Side-chain swaps in a minibinder against a Novosphingobium epoxide hydrolase family protein

The target was a limonene-1,2-epoxide hydrolase family protein from Novosphingobium.

Target sequence: MSWDVSPGKHFTDEVKIRIMQDPIEVVTAFLATWDSPEGWERGVTTFFADDAVYENIGMSKSVGLEAILDFVRHYSTMTGGGWIVVRTHAIASFGNTVLTERVDDMVDGRGDVLITTPVMGAFDLRDGKIIAWRDYFDTSAINPPYDGPGALIRLPS

Starting minibinder: SDAEFDTKLGYYRVMAFILLAFLMRKASPGEKAKVRKLRRDVQKALRDAKRNRKLDGLEKELDKLVEEVEAA

Predicted structure:
């Protein structure tokens, strides 16, 4: 059935985008906003639910849209106007979860790459909005290597 | 509030990660010991901030990292 015959008449472009976006399209559009510090912030305000949770696993958890925006703004301030250049190598979905394999360059305002980080990201969506964003990457620069129950090796300090 | 503190501690930890990773990559072999000391000092400041629920010591250590990054 054509969406043009759906109950409620023909959709406007804005309503069609909001109703018809699939999870991969939403995440792809969000990542595409990462072209400047302002773009990253705009992407968060556009695509995240008010109750969304953003995690850098093992390091930070920002609960709610305001906390997520605070994170993005503090990153920009600390880096002198920097942002993140994202290169997505693979993207897939299952149900309302989108998985991304990325390589992220964290860039300062001078255009210098501070670090390059391979990232596995997971996004949960509800009603076309991101409600959870979890990034998994090597955090050993600040966190000790895992050495709890089940650890197979000990790493030098 | 507790939520505001935990949020700020979290993004300070991320900032420390970025700055230390940069410094370790840029450090010559003779500079690695200095960067490892900076990392230990920041790790202690993170633990102290979490335990004491106070950020001022951690903010001082982050200022030192920023100065080191600017000099690199």
């Amino acid at each position: 059935m054509s969406w043009d015959v759906s109950p409620g008449k023909h959709f406007t472009d804005e309503v069609k985008i909001r109703i018809m976006q699939d999870p991969i399209e939403v995440v792809t559009a969000f990542l595409a906003t990462w072209d400047s510090p302002e773009g990253w912030e705009r992407g968060v305000t556009t695509f995240f639910a008010d109750d969304a949770v953003y995690e850098n696993i093992g390091m930070s958890k920002s609960v709610g849209l305001e906390a997520i925006l605070d994170f993005v703004r503090h990153y920009s301030t600390m880096t002198g106007g920097g942002w993140i250049v994202v290169r997505t190598h693979a993207i897939a979905s299952f149900g309302n979860t989108v998985l991304t394999e990325r390589v992220d360059d964290m860039v300062d305002g001078r255009g210098d790459v501070l670090i390059t980080t391979p990232v596995m990201g997971a996004f949960d969506l509800r009603d076309g909005k991101i409600i959870a964003w979890r990034d998994y990457f090597d955090t050993s620069a600040i966190n000790p290597p895992y050495d709890g129950p089940g650890a197979l090796i000990r790493l030098p300090s | 509030s507790d939520a505001e503190f935990d949020t700020k501690l979290g993004y300070y930890r991320v900032m420390a990660f970025i700055l230390l990773a940069f410094l370790m990559r840029k450090a010559s072999p003779g500079e690695k010991a200095k960067v490892r000391k900076l990392r230990r000092d920041v790790q202690k400041a993170l633990r102290d901030a979490k335990r004491n629920r106070k950020l001022d010591g951690l903010e001082k250590e982050l200022d030192k990292l920023v100065e080191e990054v600017e000099a690199a």

All structures and binding changes described here were predicted by computation, and none was observed experimentally.

1. The first candidate swapped A to I at position 16, in the binder's first helix, where alanine lay against the target's loop residue I142. Computed binding went down. Isoleucine only grazed I142, and the binder's V42 and L46 lost hold of it, suggesting that the branched side chain disturbed their shared packing.

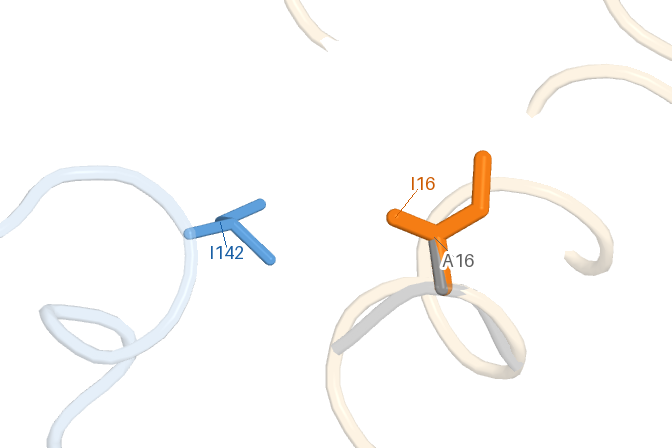
A to I at position 16 beside target I142, with the old side chain gray, the new one orange and target residues blue. The close-ups each come from a single predicted structure, whose polar contacts are dashed; a bond that most other predictions lack is treated as absent in the text.

2. Three swaps came together: R to A at position 13, V to Q at 14 and V to S at 42. The arginine had hydrogen-bonded to the target's M59 backbone, while V14 touched target N56, M59 and F71, and V42 touched I142. The candidate was predicted to bind worse. Alanine lost the hydrogen bond, glutamine traded N56 for Y75 and M78, and serine left I142. Polar groups may have suited these greasy surfaces poorly, but no single swap could be blamed.

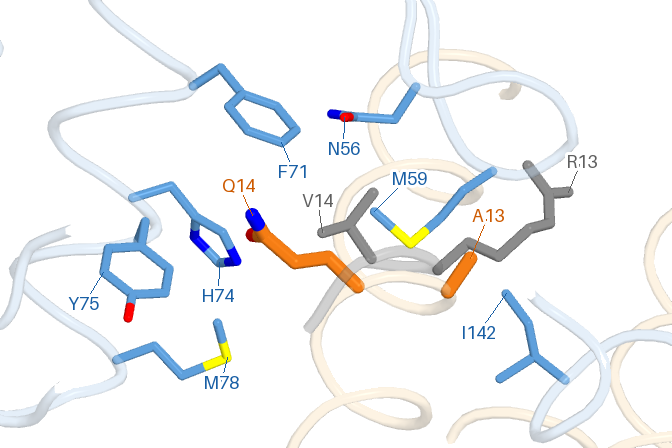
R to A at position 13 and V to Q at 14, with target N56, M59, F71, Y75 and M78.

3. A to F at position 21 replaced a methyl group resting on the target's strand residue I115. This was predicted to be deleterious. The ring added target A141, but the binder's R25 lost its hydrogen bond to V113 and its V42 lost I142, so the bulk probably unsettled neighbouring contacts.

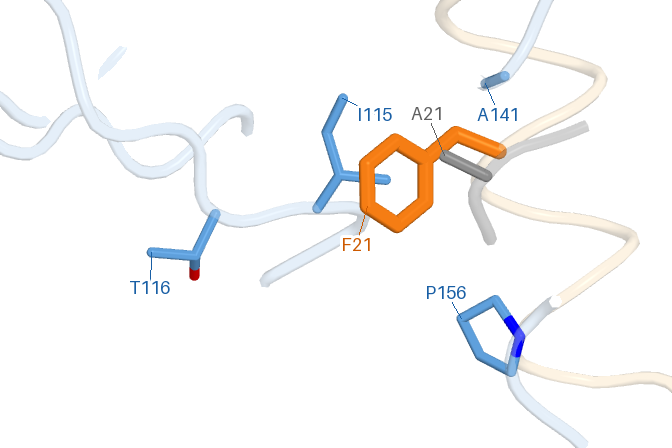
A to F at position 21, with target I115 and A141.

4. The next candidate combined L to F at position 20, F to M at 22 and R to Y at 25. The old residues had, respectively, brushed target A141 and I142, leaned on L114, and hydrogen-bonded to the V113 and L114 backbone. Computed binding fell sharply. F20 met I142 and M22 kept L114, but Y25 found no stable partner. Contacts also shifted farther along the helix, leaving the cause unresolved.

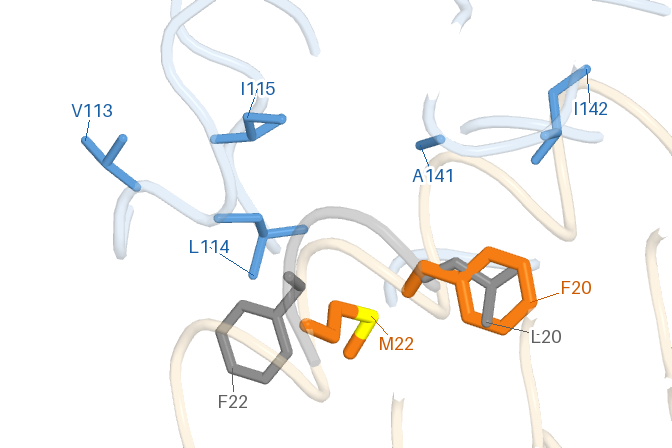
L to F at position 20 and F to M at 22, with target L114, A141 and I142.

5. R to K at position 25 kept the charge of the residue bonded to the target's V113 and L114 backbone. The swap was predicted to be neutral. Lysine made no lasting contact, so those hydrogen bonds apparently contributed little.

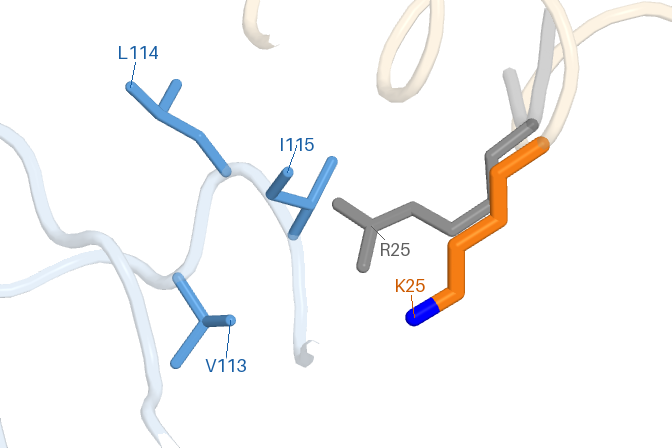
R to K at position 25, with target V113 and L114.

6. Y to D at position 11 removed a ring that lay against the target's helical F71 and H74 and hydrogen-bonded to the histidine. The candidate came out ahead in the prediction and became the working design. Aspartate retained the F71 contact and the hydrogen bond, and the binder's M15 now reached F71. A carboxylate can pair well with histidine, although the contacts only partly explained the gain.

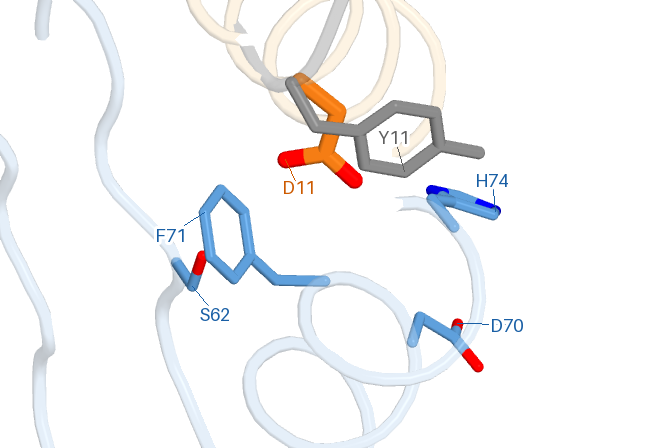
Y to D at position 11, with target F71 and H74.

7. D to W at position 11 was joined by R to F at 13 and M to I at 15. The old residues had engaged target F71 and H74, M59, and the helical patch of F71, H74, Y75 and M78, respectively. The set was expected to reduce affinity greatly. No reliable binding arrangement emerged, so new contacts could not be read; crowding by two large rings was one possibility.

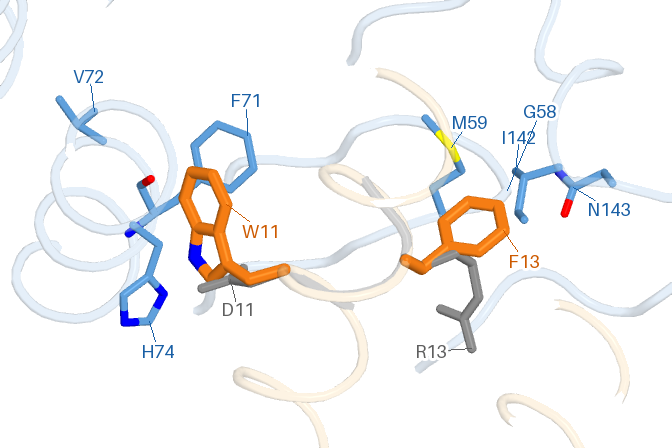
D to W at position 11 and R to F at 13, overlaid on the earlier pose near target M59, F71 and H74.

8. This candidate carried A to L at position 16, F to L at 17 and V to L at 66. A16 had skimmed target I142, F17 had nestled among M59, I115, F137, T139, A141 and I142, and V66, in the third helix, had touched M78. Predicted binding was far worse. The binder shifted, and none of the leucines held a contact. Poorer filling at 17 or added bulk at 16 could have contributed.

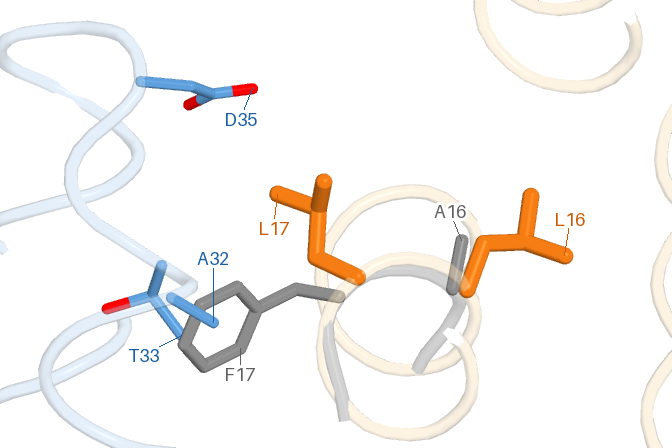
A to L at position 16 and F to L at 17, with the old binder overlaid on the new pose near target A32, T33 and D35.

9. K to L at position 8 changed a first-helix residue with no stable target contact. The swap was predicted to be beneficial and entered the working design alongside D11. Leucine settled against the target's H74, plausibly extending the nonpolar face by a helical turn.

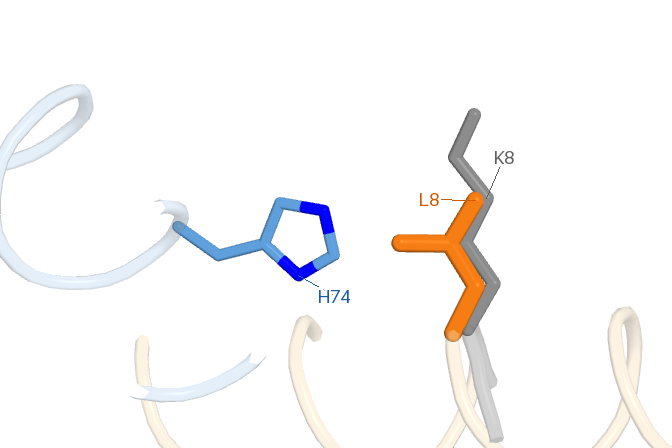
K to L at position 8, with target H74.

10. L to S at position 8, I to M at 18 and F to L at 22 were tried together. L8 had touched target H74; I18 had touched Y75, M106, L114 and I115; and F22 had touched L114. The candidate came out far behind in the prediction. Serine lost H74, methionine gave up L114 and I115 while gaining M78, and L22 only skimmed the strand. Thinner hydrophobic packing at several places probably added up.

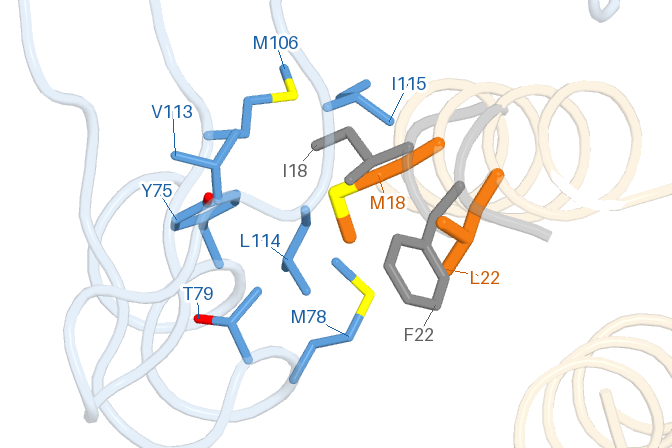
I to M at position 18 and F to L at 22, with target Y75, M78, M106, L114 and I115.

11. F to M at position 17 replaced the ring lodged among target M59, I115, F137, T139, A141 and I142. Computed binding hardly changed, and the working design kept phenylalanine. Methionine lost I115 and A141 but held the rest, while the binder's Y12 gained M78. A flexible hydrophobic chain seemed an adequate substitute.

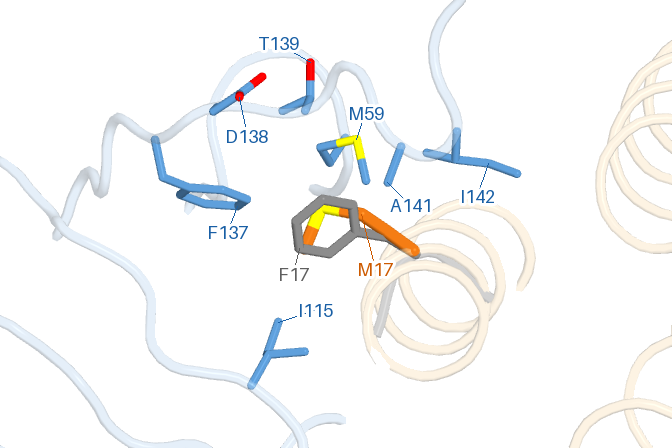
F to M at position 17, with target M59, I115, F137, T139, A141 and I142.

12. L to D at position 46 altered a second-helix residue resting on the target's I142. The prediction was strongly deleterious, and no dependable pose remained. A charge beside isoleucine would be costly to bury, and it may also have disturbed the packing of the binder's own helices.

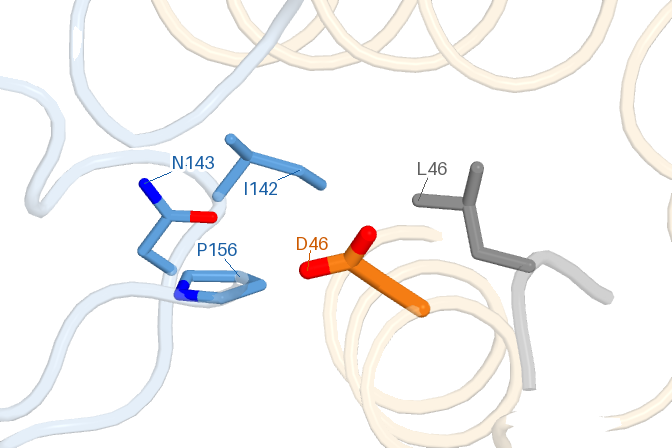
L to D at position 46, overlaid on the earlier pose near target I142 and N143.

13. V to L at position 14 enlarged the side chain between target N56, M59 and F71. This was expected to reduce affinity. Leucine kept those partners and added F137, so the extra contact presumably came with a strained fit.

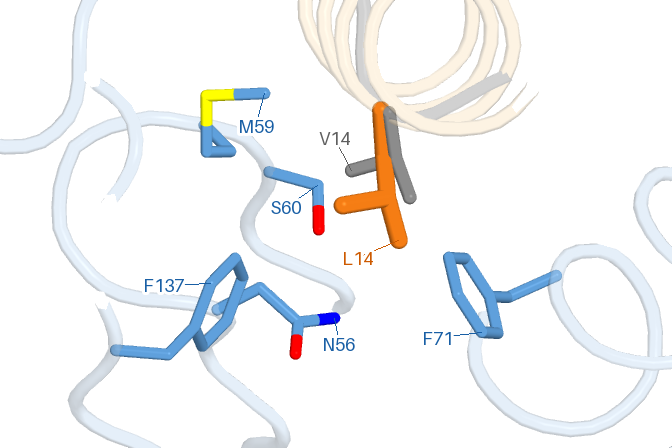
V to L at position 14, with target N56, M59, F71 and F137.

14. G to E at position 10 added a side chain where the binder passed lightly over target M59 and S60. Computed binding dropped steeply. The binder adopted another pose, with glutamate just brushing target S36, suggesting that the original site lacked room for a long, charged group.

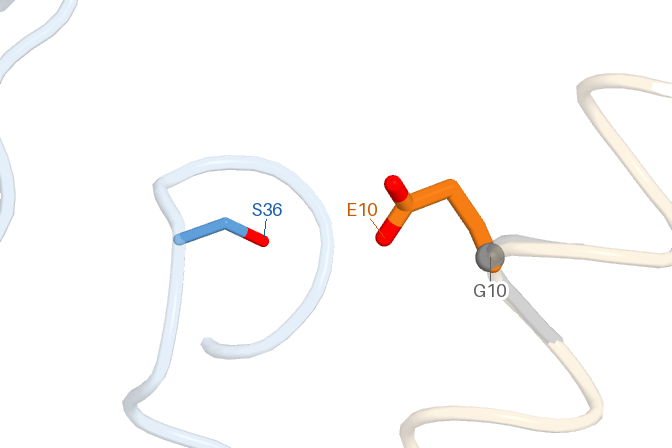
G to E at position 10, with the old binder overlaid on the new pose near target S36.

15. Here the swaps were D to F at position 11, F to M at 17 and L to F at 55. D11 had engaged target F71 and H74, F17 had occupied the pocket by M59 and F137, and L55, in the third helix, had no stable contact. The candidate was predicted to bind better, and all three swaps entered the working design. F11 spread across F71, H74, Y75 and M78, M17 kept most of the pocket, and F55 stayed off the target, while the binder's M15, I18 and L19 lost some contacts. Since M17 alone had been neutral, F11's broader packing was a plausible explanation, though it was never isolated.

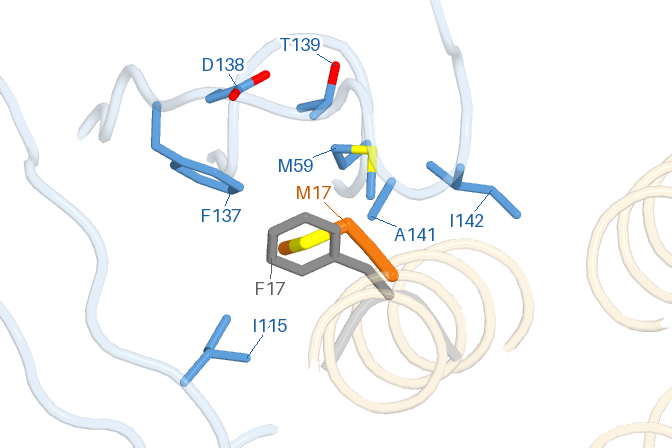
F to M at position 17, with target M59, I115, F137, A141 and I142.

16. A to E at position 33 changed a second-helix residue with no target partner. The computed effect was neutral, and the swap was not kept. Glutamate likewise stayed clear of the interface.

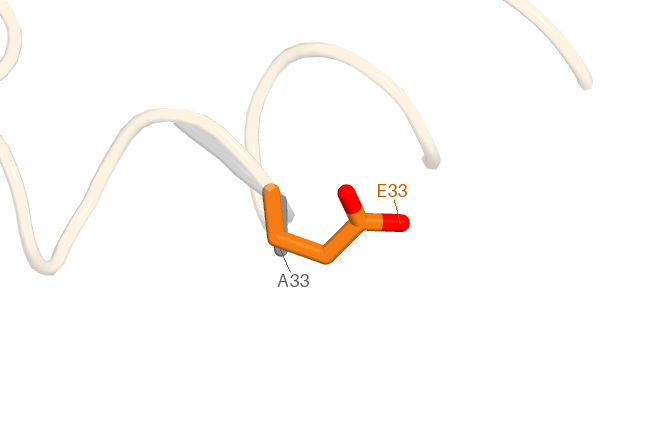
A to E at position 33, with no target residue close enough to draw.

17. R to Q at position 13 removed the charge from the side chain that touched the target's M59 and bonded to its backbone. Predicted binding was about the same, and arginine stayed. Glutamine preserved both interactions, implying that the charge was dispensable.

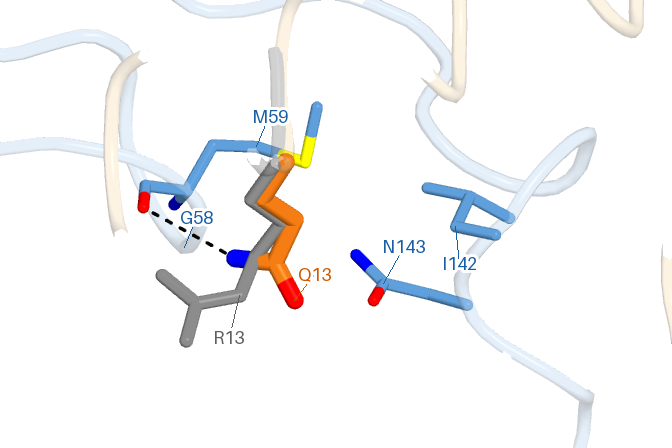
R to Q at position 13, with target G58 and M59.

18. V to A at position 14 trimmed the residue between target N56, M59 and F71. The candidate came out behind in the prediction. Alanine reached only F71, probably leaving a gap. With leucine also unfavorable, valine appeared to be the best-fitting size tried.

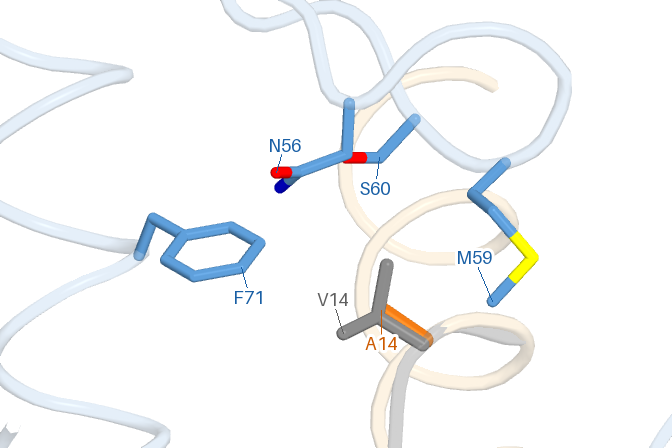
V to A at position 14, with target N56, M59 and F71.

The best design overall was candidate 15, which differed from the start by L8, F11, M17 and F55. It was predicted to bind far better than the starting minibinder, with a confidently modelled interface.

Final sequence: SDAEFDTLLGFYRVMAMILLAFLMRKASPGEKAKVRKLRRDVQKALRDAKRNRKFDGLEKELDKLVEEVEAA

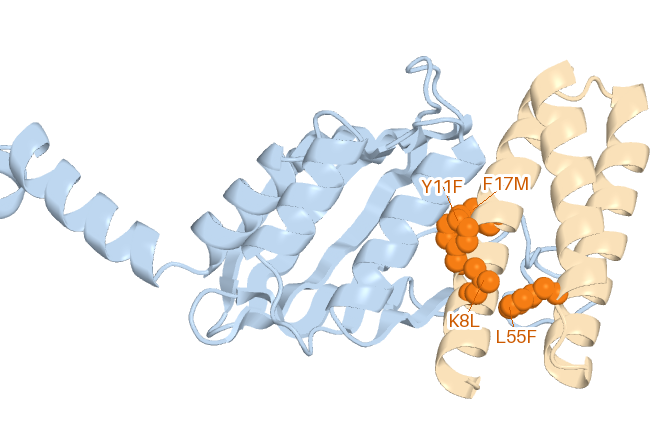
The final complex, with the target pale blue, the binder pale orange and side chains that differ from the start as orange spheres.

The predictions favored a closely fitted, mostly hydrophobic first helix. Binder F11 and M15 covered the target's helical patch from F71 to M78, although aspartate at 11 had also improved on tyrosine. Leucine was preferred to lysine at 8, though its H74 contact was not evident in the final model. Position 14 favored valine, 17 accepted phenylalanine or methionine, and 13 accepted arginine or glutamine to bond with the target's M59 backbone. Binder I18 and F22 covered the strand around target L114, while L46 supplied a nonpolar partner for I142. The changes to avoid, by these predictions, were added bulk at 16 and 21, a larger or smaller residue at 14, and acidic side chains in place of G10 or L46.